# Reading a nanobody interface on a Novosphingobium DUF3253 protein

The target, a DUF3253 domain-containing protein from Novosphingobium, possibly one domain of it: MKVDQRGARSEIVVDAELVNWMLVRDIDPFDHAKVRVRLAGQILKDRLGRFADRSWIITSPVRSRRHLIAAGAVVRTHGSTYRLLRRSDREDLELD

The starting binder, a nanobody (VHH): QVQLVESGGGLVQPGGSLRLSCAASGSISIIFEMGWYRQAPGEQRESVASMTLLGRTNYADSVKGRFTISRDNAKNTVALQMNSLKPEDTAVYYCHAWAAVGERINNYWGQGTQVTVSS

The two are predicted to dock like this:
Amino acid sequence: MKVDQRGARSEIVVDAELVNWMLVRDIDPFDHAKVRVRLAGQILKDRLGRFADRSWIITSPVRSRRHLIAAGAVVRTHGSTYRLLRRSDREDLELD
Amino acid sequence: QVQLVESGGGLVQPGGSLRLSCAASGSISIIFEMGWYRQAPGEQRESVASMTLLGRTNYADSVKGRFTISRDNAKNTVALQMNSLKPEDTAVYYCHAWAAVGERINNYWGQGTQVTVSS
Repeated sequence: MKVDQRGARSEIVVDAELVNWMLVRDIDPFDHAKVRVRLAGQILKDRLGRFADRSWIITSPVRSRRHLIAAGAVVRTHGSTYRLLRRSDREDLELD
Repeated sequence: QVQLVESGGGLVQPGGSLRLSCAASGSISIIFEMGWYRQAPGEQRESVASMTLLGRTNYADSVKGRFTISRDNAKNTVALQMNSLKPEDTAVYYCHAWAAVGERINNYWGQGTQVTVSS
């Protein structure tokens, strides 16, 4: 019997922070009717060592429900978990 | 790798027109913003015109009403129609893109194309 999956909820590991982040919609290359939501932003404190602080990155698709994505939230993507800081002022780059 | 290739520069008389074109090639996921900068000798590089992913345009005050940016997202190209050209428009014009390749978002630049407005 596997251990209860709720054990990590109080100690969620955050892989990095994102500042000046924005939501980016793109079309699934294998299903043009399927829309994916990603985060783009400046990464901070990357515990995985992939990027220098303030590098601009785009994430894998977000797993969290869209209405839960806000400044201060911890958001899961298929690849990593991010704490979101201040959102981008660039509304002209985000999709509704 | 991303390459930006400009074309359409040249010599033109004051009041004339030129059309610059830029094609982006490579493994590009998303182009967030694409446009044109220019640099005259002894001056800093300045933004001329840009268009975002959602189609919003920005122009330098000195070119508003004379220059028009357009973008073909299907071909990853951007064009700059330059009308009513003035000697002050003389510069090297650089294509610019702010774009994602893999997980990284970077600024990419073309090699530049010379525009000369002279009698």

The site combines target strands, which carry Val24, Asp26, Trp56 to Ile58 and Leu93 to Leu95, with loops holding Phe51 and Arg90 to Asp92. All three of the binder's antigen-binding loops (CDRs) reach it. Numbering is sequential along each chain, not by an antibody scheme.

Every structure and outcome here is computed, not measured. Each variant carries replacements in the binder and is compared with the incumbent, the best design so far.

## Across the three CDRs

In CDR2, Leu53 only grazes the target's Leu93. Would the L53V variant be expected to bind less well than the starting design?

Prediction: Yes, far less well. No reliable binding arrangement emerges, which so marginal a contact does not explain.

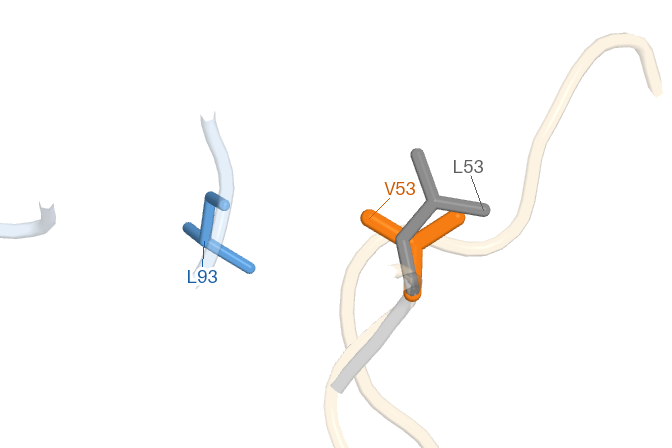
L53V overlaid on the earlier pose beside target Leu93, with the old side chain gray, the new one orange and target residues blue. Only one of the repeated predictions is pictured each time, with dashes for its possible hydrogen bonds; the text follows the consensus of the predictions, so the two can differ.

Phe32 in CDR1 rests against target Val24, Ala40 and Ile58. Glu103 in CDR3 touches target Phe51 and hydrogen-bonds to Ile58, backbone to backbone. Does F32E/E103D sacrifice predicted binding strength?

Prediction: Yes, a great deal, and the placement becomes uncertain. A charge on that hydrophobic patch is a plausible cost, though the two replacements cannot be separated.

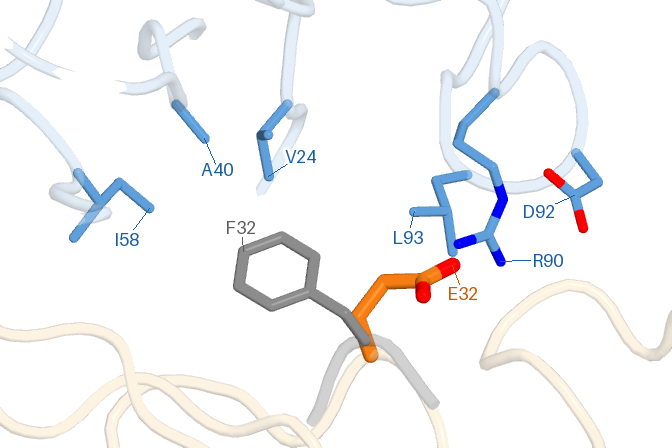
F32E overlaid on the earlier pose, near target Val24, Ala40 and Ile58.

In CDR3, Gly102 brushes target Ile58, while Ile105 lies along target Trp56, Ile57 and Ile58 and bonds to the Trp56 backbone. A quick check on G102I/I105Y: predicted gain, loss or wash?

Prediction: A large loss, with no dependable pose. Both side chains grow and may crowd the loop against the target strand.

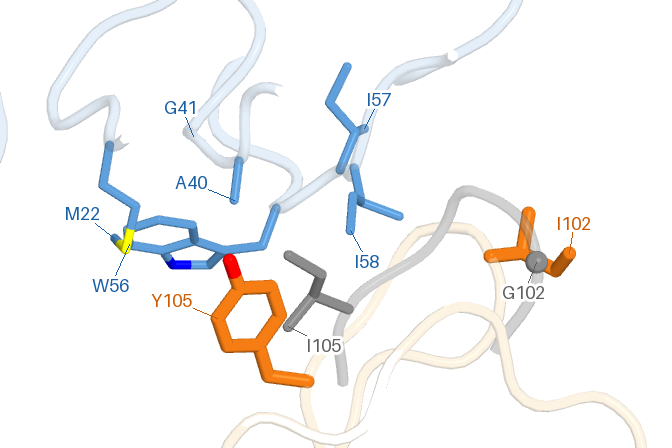
G102I/I105Y, with target Trp56, Ile57 and Ile58.

Assess whether E103V, replacing the glutamate that meets target Phe51 and the Ile58 backbone, is likely to gain or lose affinity.

Prediction: Likely to lose a great deal. Val103 keeps those contacts, but the pose shifts: binder Phe32 trades target Val24 for Leu93, and binder Thr52 and Trp98 leave Leu93. The local contacts do not explain the penalty.

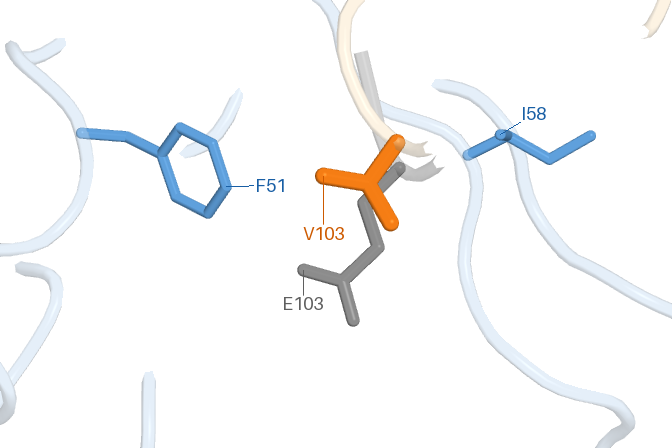
E103V, with target Phe51 and Ile58.

## CDR1 and CDR2 along the target's tail

Ile30 lies against target Asp26 and Ile58, and Leu54 against target Glu94 and Leu95. Could you say whether I30D/L54N improves predicted affinity?

Prediction: Yes, affinity improves. Asp30 forms a salt bridge with target Arg38, despite the like charge of nearby Asp26. Asn54 hydrogen-bonds to the target backbone at Asp92 and Glu94. Binder Arg56 also pairs with target Glu91, while binder Phe32 gains Leu93 and Trp98 moves from Leu93 to Arg90. Polar side chains seem to suit these polar partners, though neither replacement can take sole credit. This variant becomes the incumbent.

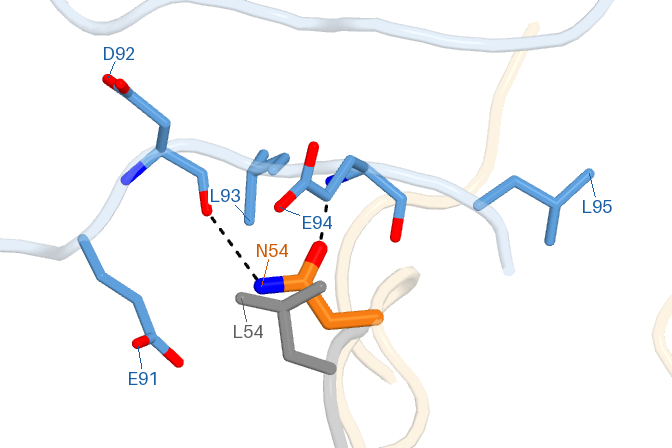
L54N, with target residues Glu91 through Leu95.

In this incumbent, Glu103 holds the target through its backbone bond to Ile58. Would E103V be expected to bind less well in this setting?

Prediction: Yes, far less well, and the pose is now unreliable. Valine, branched close to the backbone, may suit this part of the loop poorly.

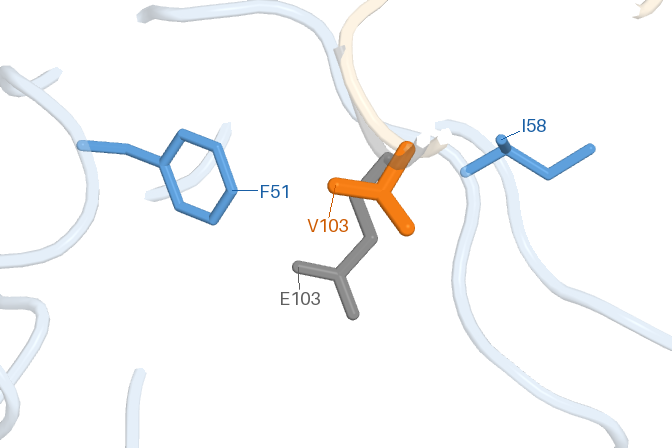
E103V in the I30D/L54N background, with target Phe51 and Ile58.

Leu53 now sits against target Leu93 and Leu95, and Ala100 in CDR3 skims target Ile58. Does L53F/A100V sacrifice computed binding strength?

Prediction: Yes, heavily. Val100 makes fuller contact with Ile58, but Phe53 lies on target Glu94 and Leu95, and both it and binder Asn54 are off Leu93. The ring may be too bulky, although Val100 could share the blame.

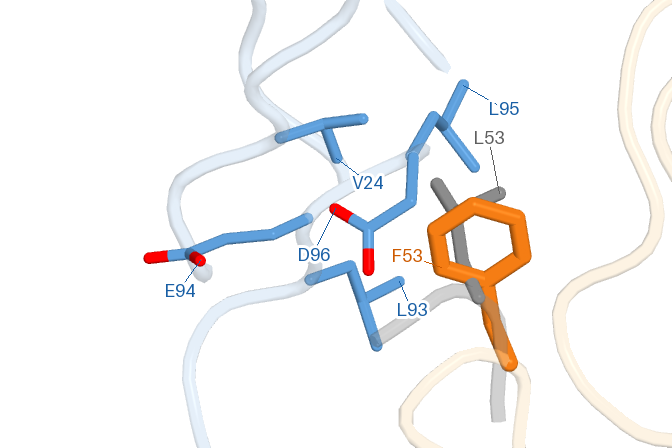
L53F, with target Leu93, Glu94 and Leu95.

With Leu53 still touching those two target leucines, is L53V a predicted gain, loss or wash?

Prediction: A large gain. Val53 keeps both leucines, binder Asp30 and Phe32 reach target Leu95, and binder Asn54 adds a hydrogen bond to target Glu91. The smaller side chain probably lets its neighbors settle closer. The same replacement fares badly in the starting design, so its benefit depends on the I30D/L54N background. It is carried forward in the new incumbent.

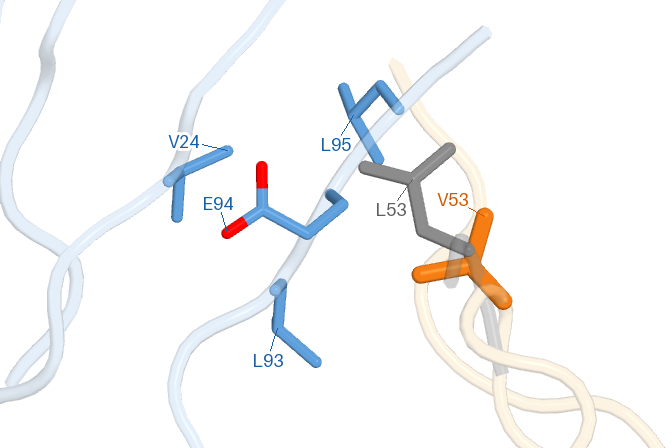
L53V, with target Val24, Leu93, Glu94 and Leu95.

## CDR3 at the Trp56–Ile58 strand

Ile105 covers target Trp56, Ile57 and Ile58 and bonds to the Trp56 backbone. Assess whether I105N is likely to gain or lose affinity.

Prediction: Likely to lose a great deal, with no trustworthy pose. Asparagine could in principle keep the backbone bond, so the loss suggests that isoleucine's hydrophobic fit matters.

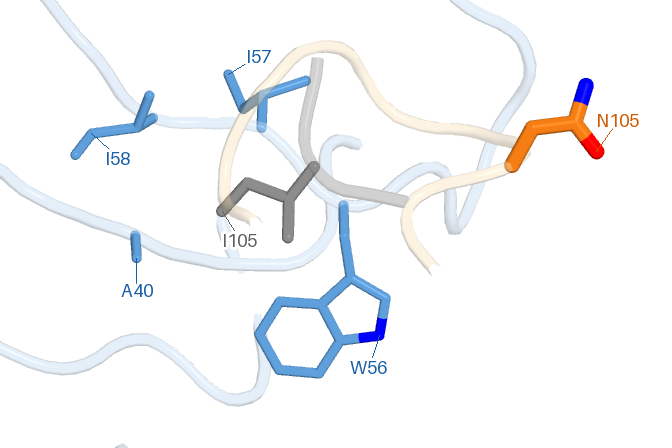
I105N overlaid on the earlier pose, with target Trp56, Ile57 and Ile58.

Glu103 touches target Phe51 and bonds to the Ile58 backbone. Can you tell whether E103H improves modelled affinity?

Prediction: No, affinity is about steady, and the incumbent stays. His103 keeps the backbone pairing, adds a hydrogen bond to the Ile58 backbone and contacts target Ser60 in place of Phe51. The negative charge appears dispensable.

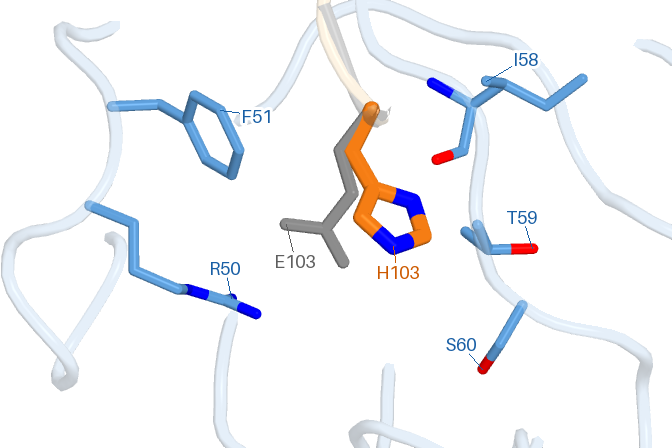
E103H, with target Phe51, Ile58 and Ser60.

## Around Arg90, Glu91 and the neighboring strands

Asn54 hydrogen-bonds to target Glu91 and the backbone of Asp92 and Glu94, while Gly102 skirts target Ile58. Would N54Y/G102M be expected to bind less well than the incumbent?

Prediction: Yes, far less well. Tyr54 keeps only Glu94, binder Val53 loses target Leu93, and Met102 adds little. A new hydrogen bond from binder Asn73 to target Asp96 does not compensate. Losing the compact amide's bonds is a likely contributor.

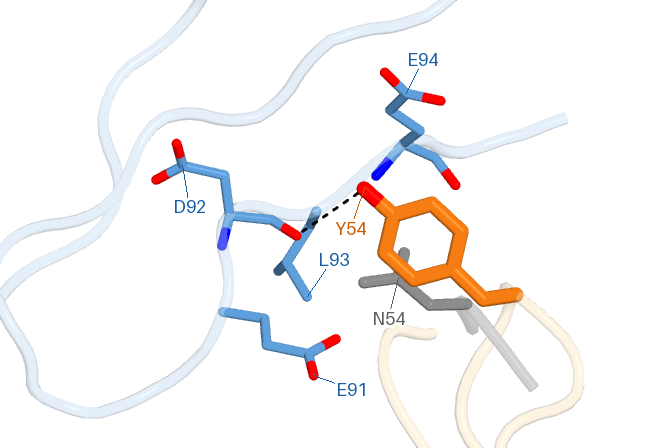
N54Y, with target residues Glu91 through Glu94.

Thr52 lightly touches target Glu91, and Trp98 leans on target Trp56 and Arg90. Does T52D/W98V sacrifice predicted strength?

Prediction: Yes, severely, and no settled pose remains. Valine cannot cover what the indole ring does, and aspartate may repel Glu91. Either could be responsible.

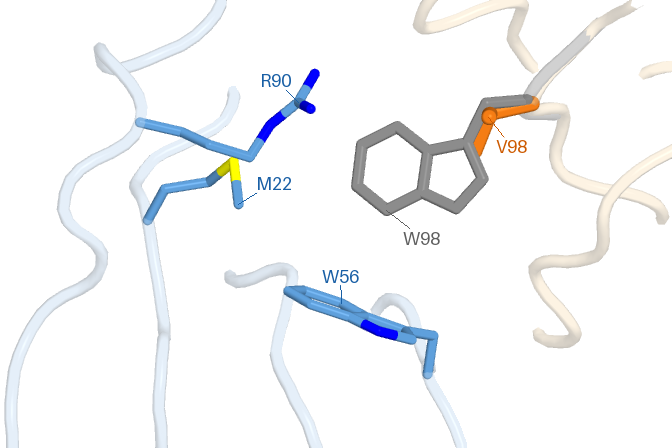
W98V overlaid on the earlier pose, with target Met22, Trp56 and Arg90.

Asp30 pairs with target Arg38 and touches Leu95, while Val53 contacts target Leu93 and Leu95. Is D30L/V53I a computed gain, loss or wash?

Prediction: A large loss. Both new residues keep their leucine contacts, but the salt bridge disappears and binder Phe32 exchanges target Leu95 for Ala40. The missing charge, the added bulk or both may matter.

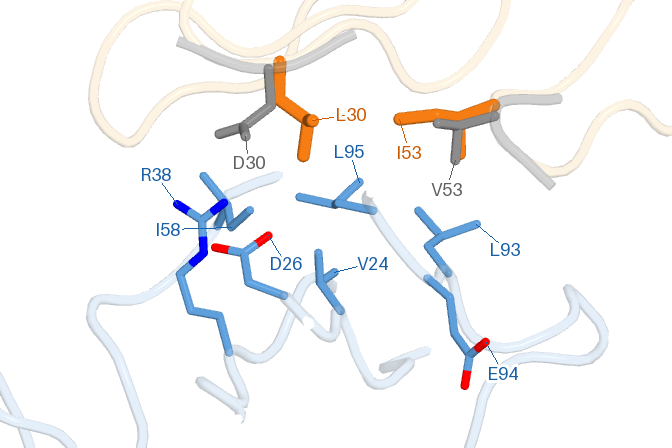
D30L/V53I, with target Asp26, Arg38, Leu93 and Leu95.

Ala100 and Gly102 each make only glancing contact with target Ile58. Assess whether A100Y/G102V is likely to gain or lose affinity.

Prediction: Likely to lose a great deal, and the binder has no clear placement. The loop may lack room, or may need glycine's flexibility to turn.

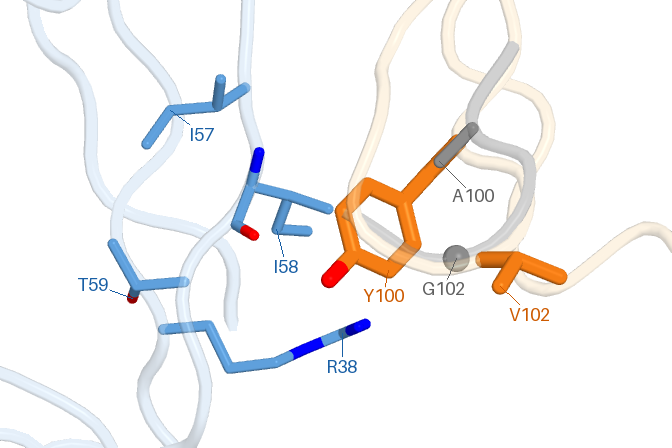
A100Y/G102V overlaid on the earlier pose, with target Arg38, Ile57, Ile58 and Thr59.

Trp98 contacts target Trp56 and Arg90, and Glu103 meets target Phe51 and the Ile58 backbone. Please judge whether W98F/E103S improves predicted affinity.

Prediction: No, affinity drops. Phe98 keeps both partners with a smaller ring, while Ser103 keeps the backbone bond but loses Phe51. His103 also gives up Phe51, at no evident cost, so that loss alone is an incomplete explanation.

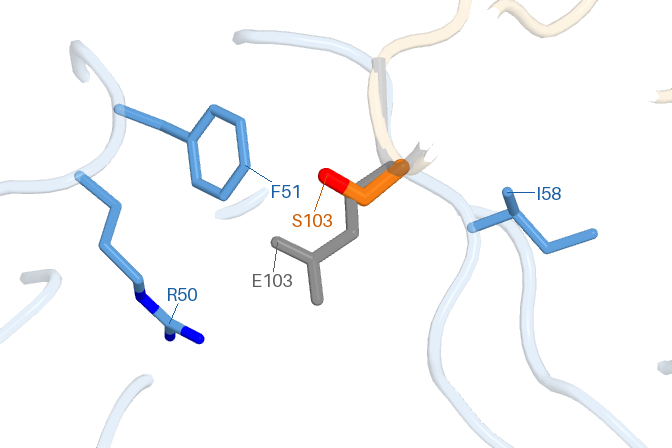
E103S, with target Arg50, Phe51 and Ile58.

Thr52 sits at the fringe of target Glu91. Would T52V be expected to bind less well than the incumbent?

Prediction: Yes, less well. Val52 grazes target Leu93 instead. The two side chains are similar in shape, which points to a role for the hydroxyl, though the contacts show no bond to confirm it.

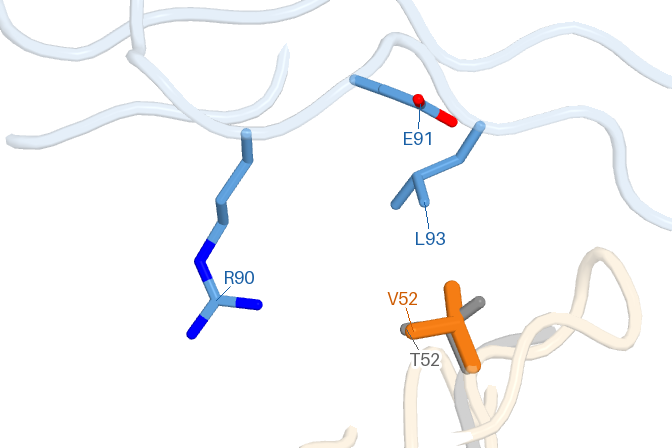
T52V, with target Arg90, Glu91 and Leu93.

## Charged contacts and their surroundings

Asp30 forms a salt bridge with target Arg38, near Asp26. Arg104 bonds to the backbone of target Arg50 and rests on Phe51. Does D30N/R104G sacrifice modelled strength?

Prediction: Yes, strength falls. Asn30 avoids the like-charge pairing but offers Arg38 only a hydrogen bond. Gly104 loses the Arg50 bond and scarcely reaches target Phe51 and Trp56. Both changes plausibly contribute.

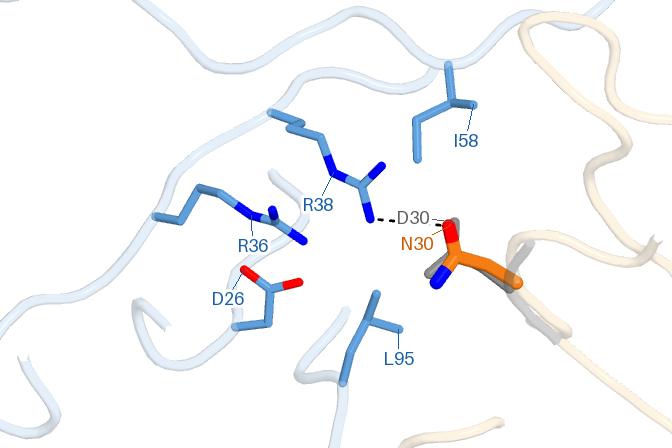
D30N, with target Asp26, Arg38 and Leu95.

Glu33 makes a salt bridge with target Arg90, as Arg56 does with target Glu91. Is E33D/R56K a predicted gain, loss or wash?

Prediction: A large loss. The binder adopts a different pose, with Asp33 pairing with target Arg36 and Arg38 near Asp26, and Lys56 lacking a stable partner. Both charges are preserved, so reach and geometry probably matter.

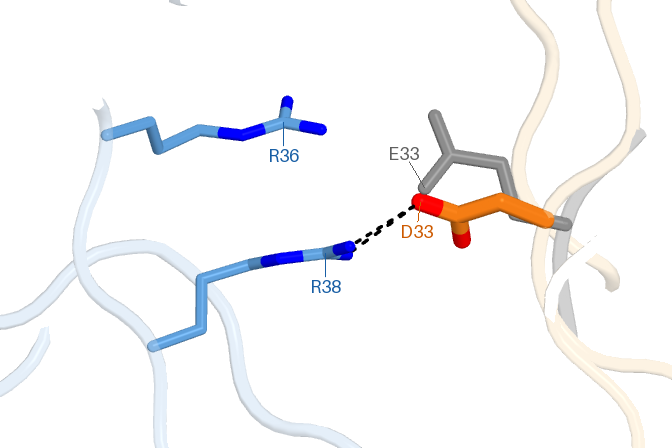
E33D, with target Arg36 and Arg38 and the old binder overlaid on the new pose.

Asn54 bonds to target Glu91, Asp92 and Glu94, and Trp98 lies against target Trp56 and Arg90. Assess whether N54F/W98V is likely to gain or lose affinity.

Prediction: Likely to lose a great deal, with no credible pose. Phenylalanine cannot make the amide's hydrogen bonds and valine removes a broad aromatic surface, though their separate costs are unknown.

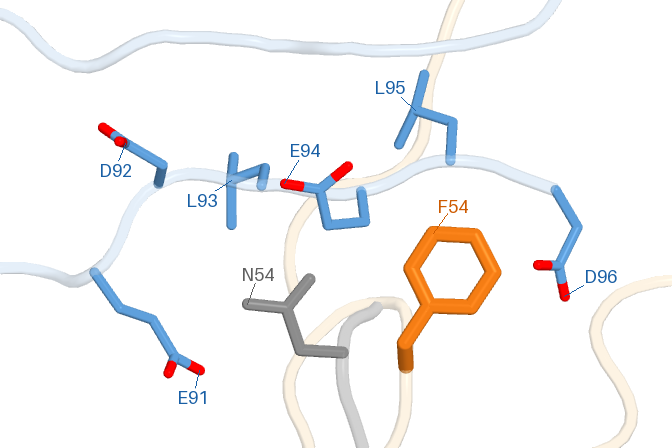
N54F overlaid on the earlier pose, with target residues Glu91 through Asp96.

## What this target wants from a binder

The best design overall carries I30D/L53V/L54N and is predicted to bind far better than the start, with a confidently modelled interface.

Its sequence: QVQLVESGGGLVQPGGSLRLSCAASGSISDIFEMGWYRQAPGEQRESVASMTVNGRTNYADSVKGRFTISRDNAKNTVALQMNSLKPEDTAVYYCHAWAAVGERINNYWGQGTQVTVSS

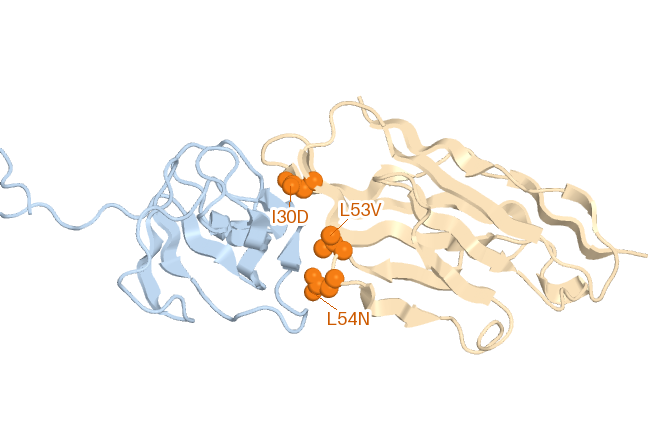
The whole final complex, with the target pale blue, the binder pale orange and the I30D/L53V/L54N side chains as orange spheres.

The predictions favor a hydrophobic core, with binder Phe32 and Val53 on target Leu93 and Leu95, and binder Ile105 along target Trp56 to Ile58. Valine at 53 is favored only with Asp30 and Asn54 in place. Binder position 98 appears to need a broad aromatic side chain against target Trp56 and Arg90.

Around that core, they favor matched polar partners: binder Asp30 for target Arg38, Glu33 for Arg90, Arg56 for Glu91, and Arg104 for the Arg50 backbone. A compact amide at binder position 54 suits the target's Glu91 to Glu94 stretch. Binder positions 103 and 105 pair with the target strand through their backbones, and 103 accepts glutamate or histidine.

The predictions argue against valine at binder position 52 or 103 and asparagine at 105. On the less direct evidence of paired replacements, they also disfavor a charge at 32, aromatic rings at 53 or 54, added bulk at 100 or 102, and shortened salt-bridge partners at 33 and 56.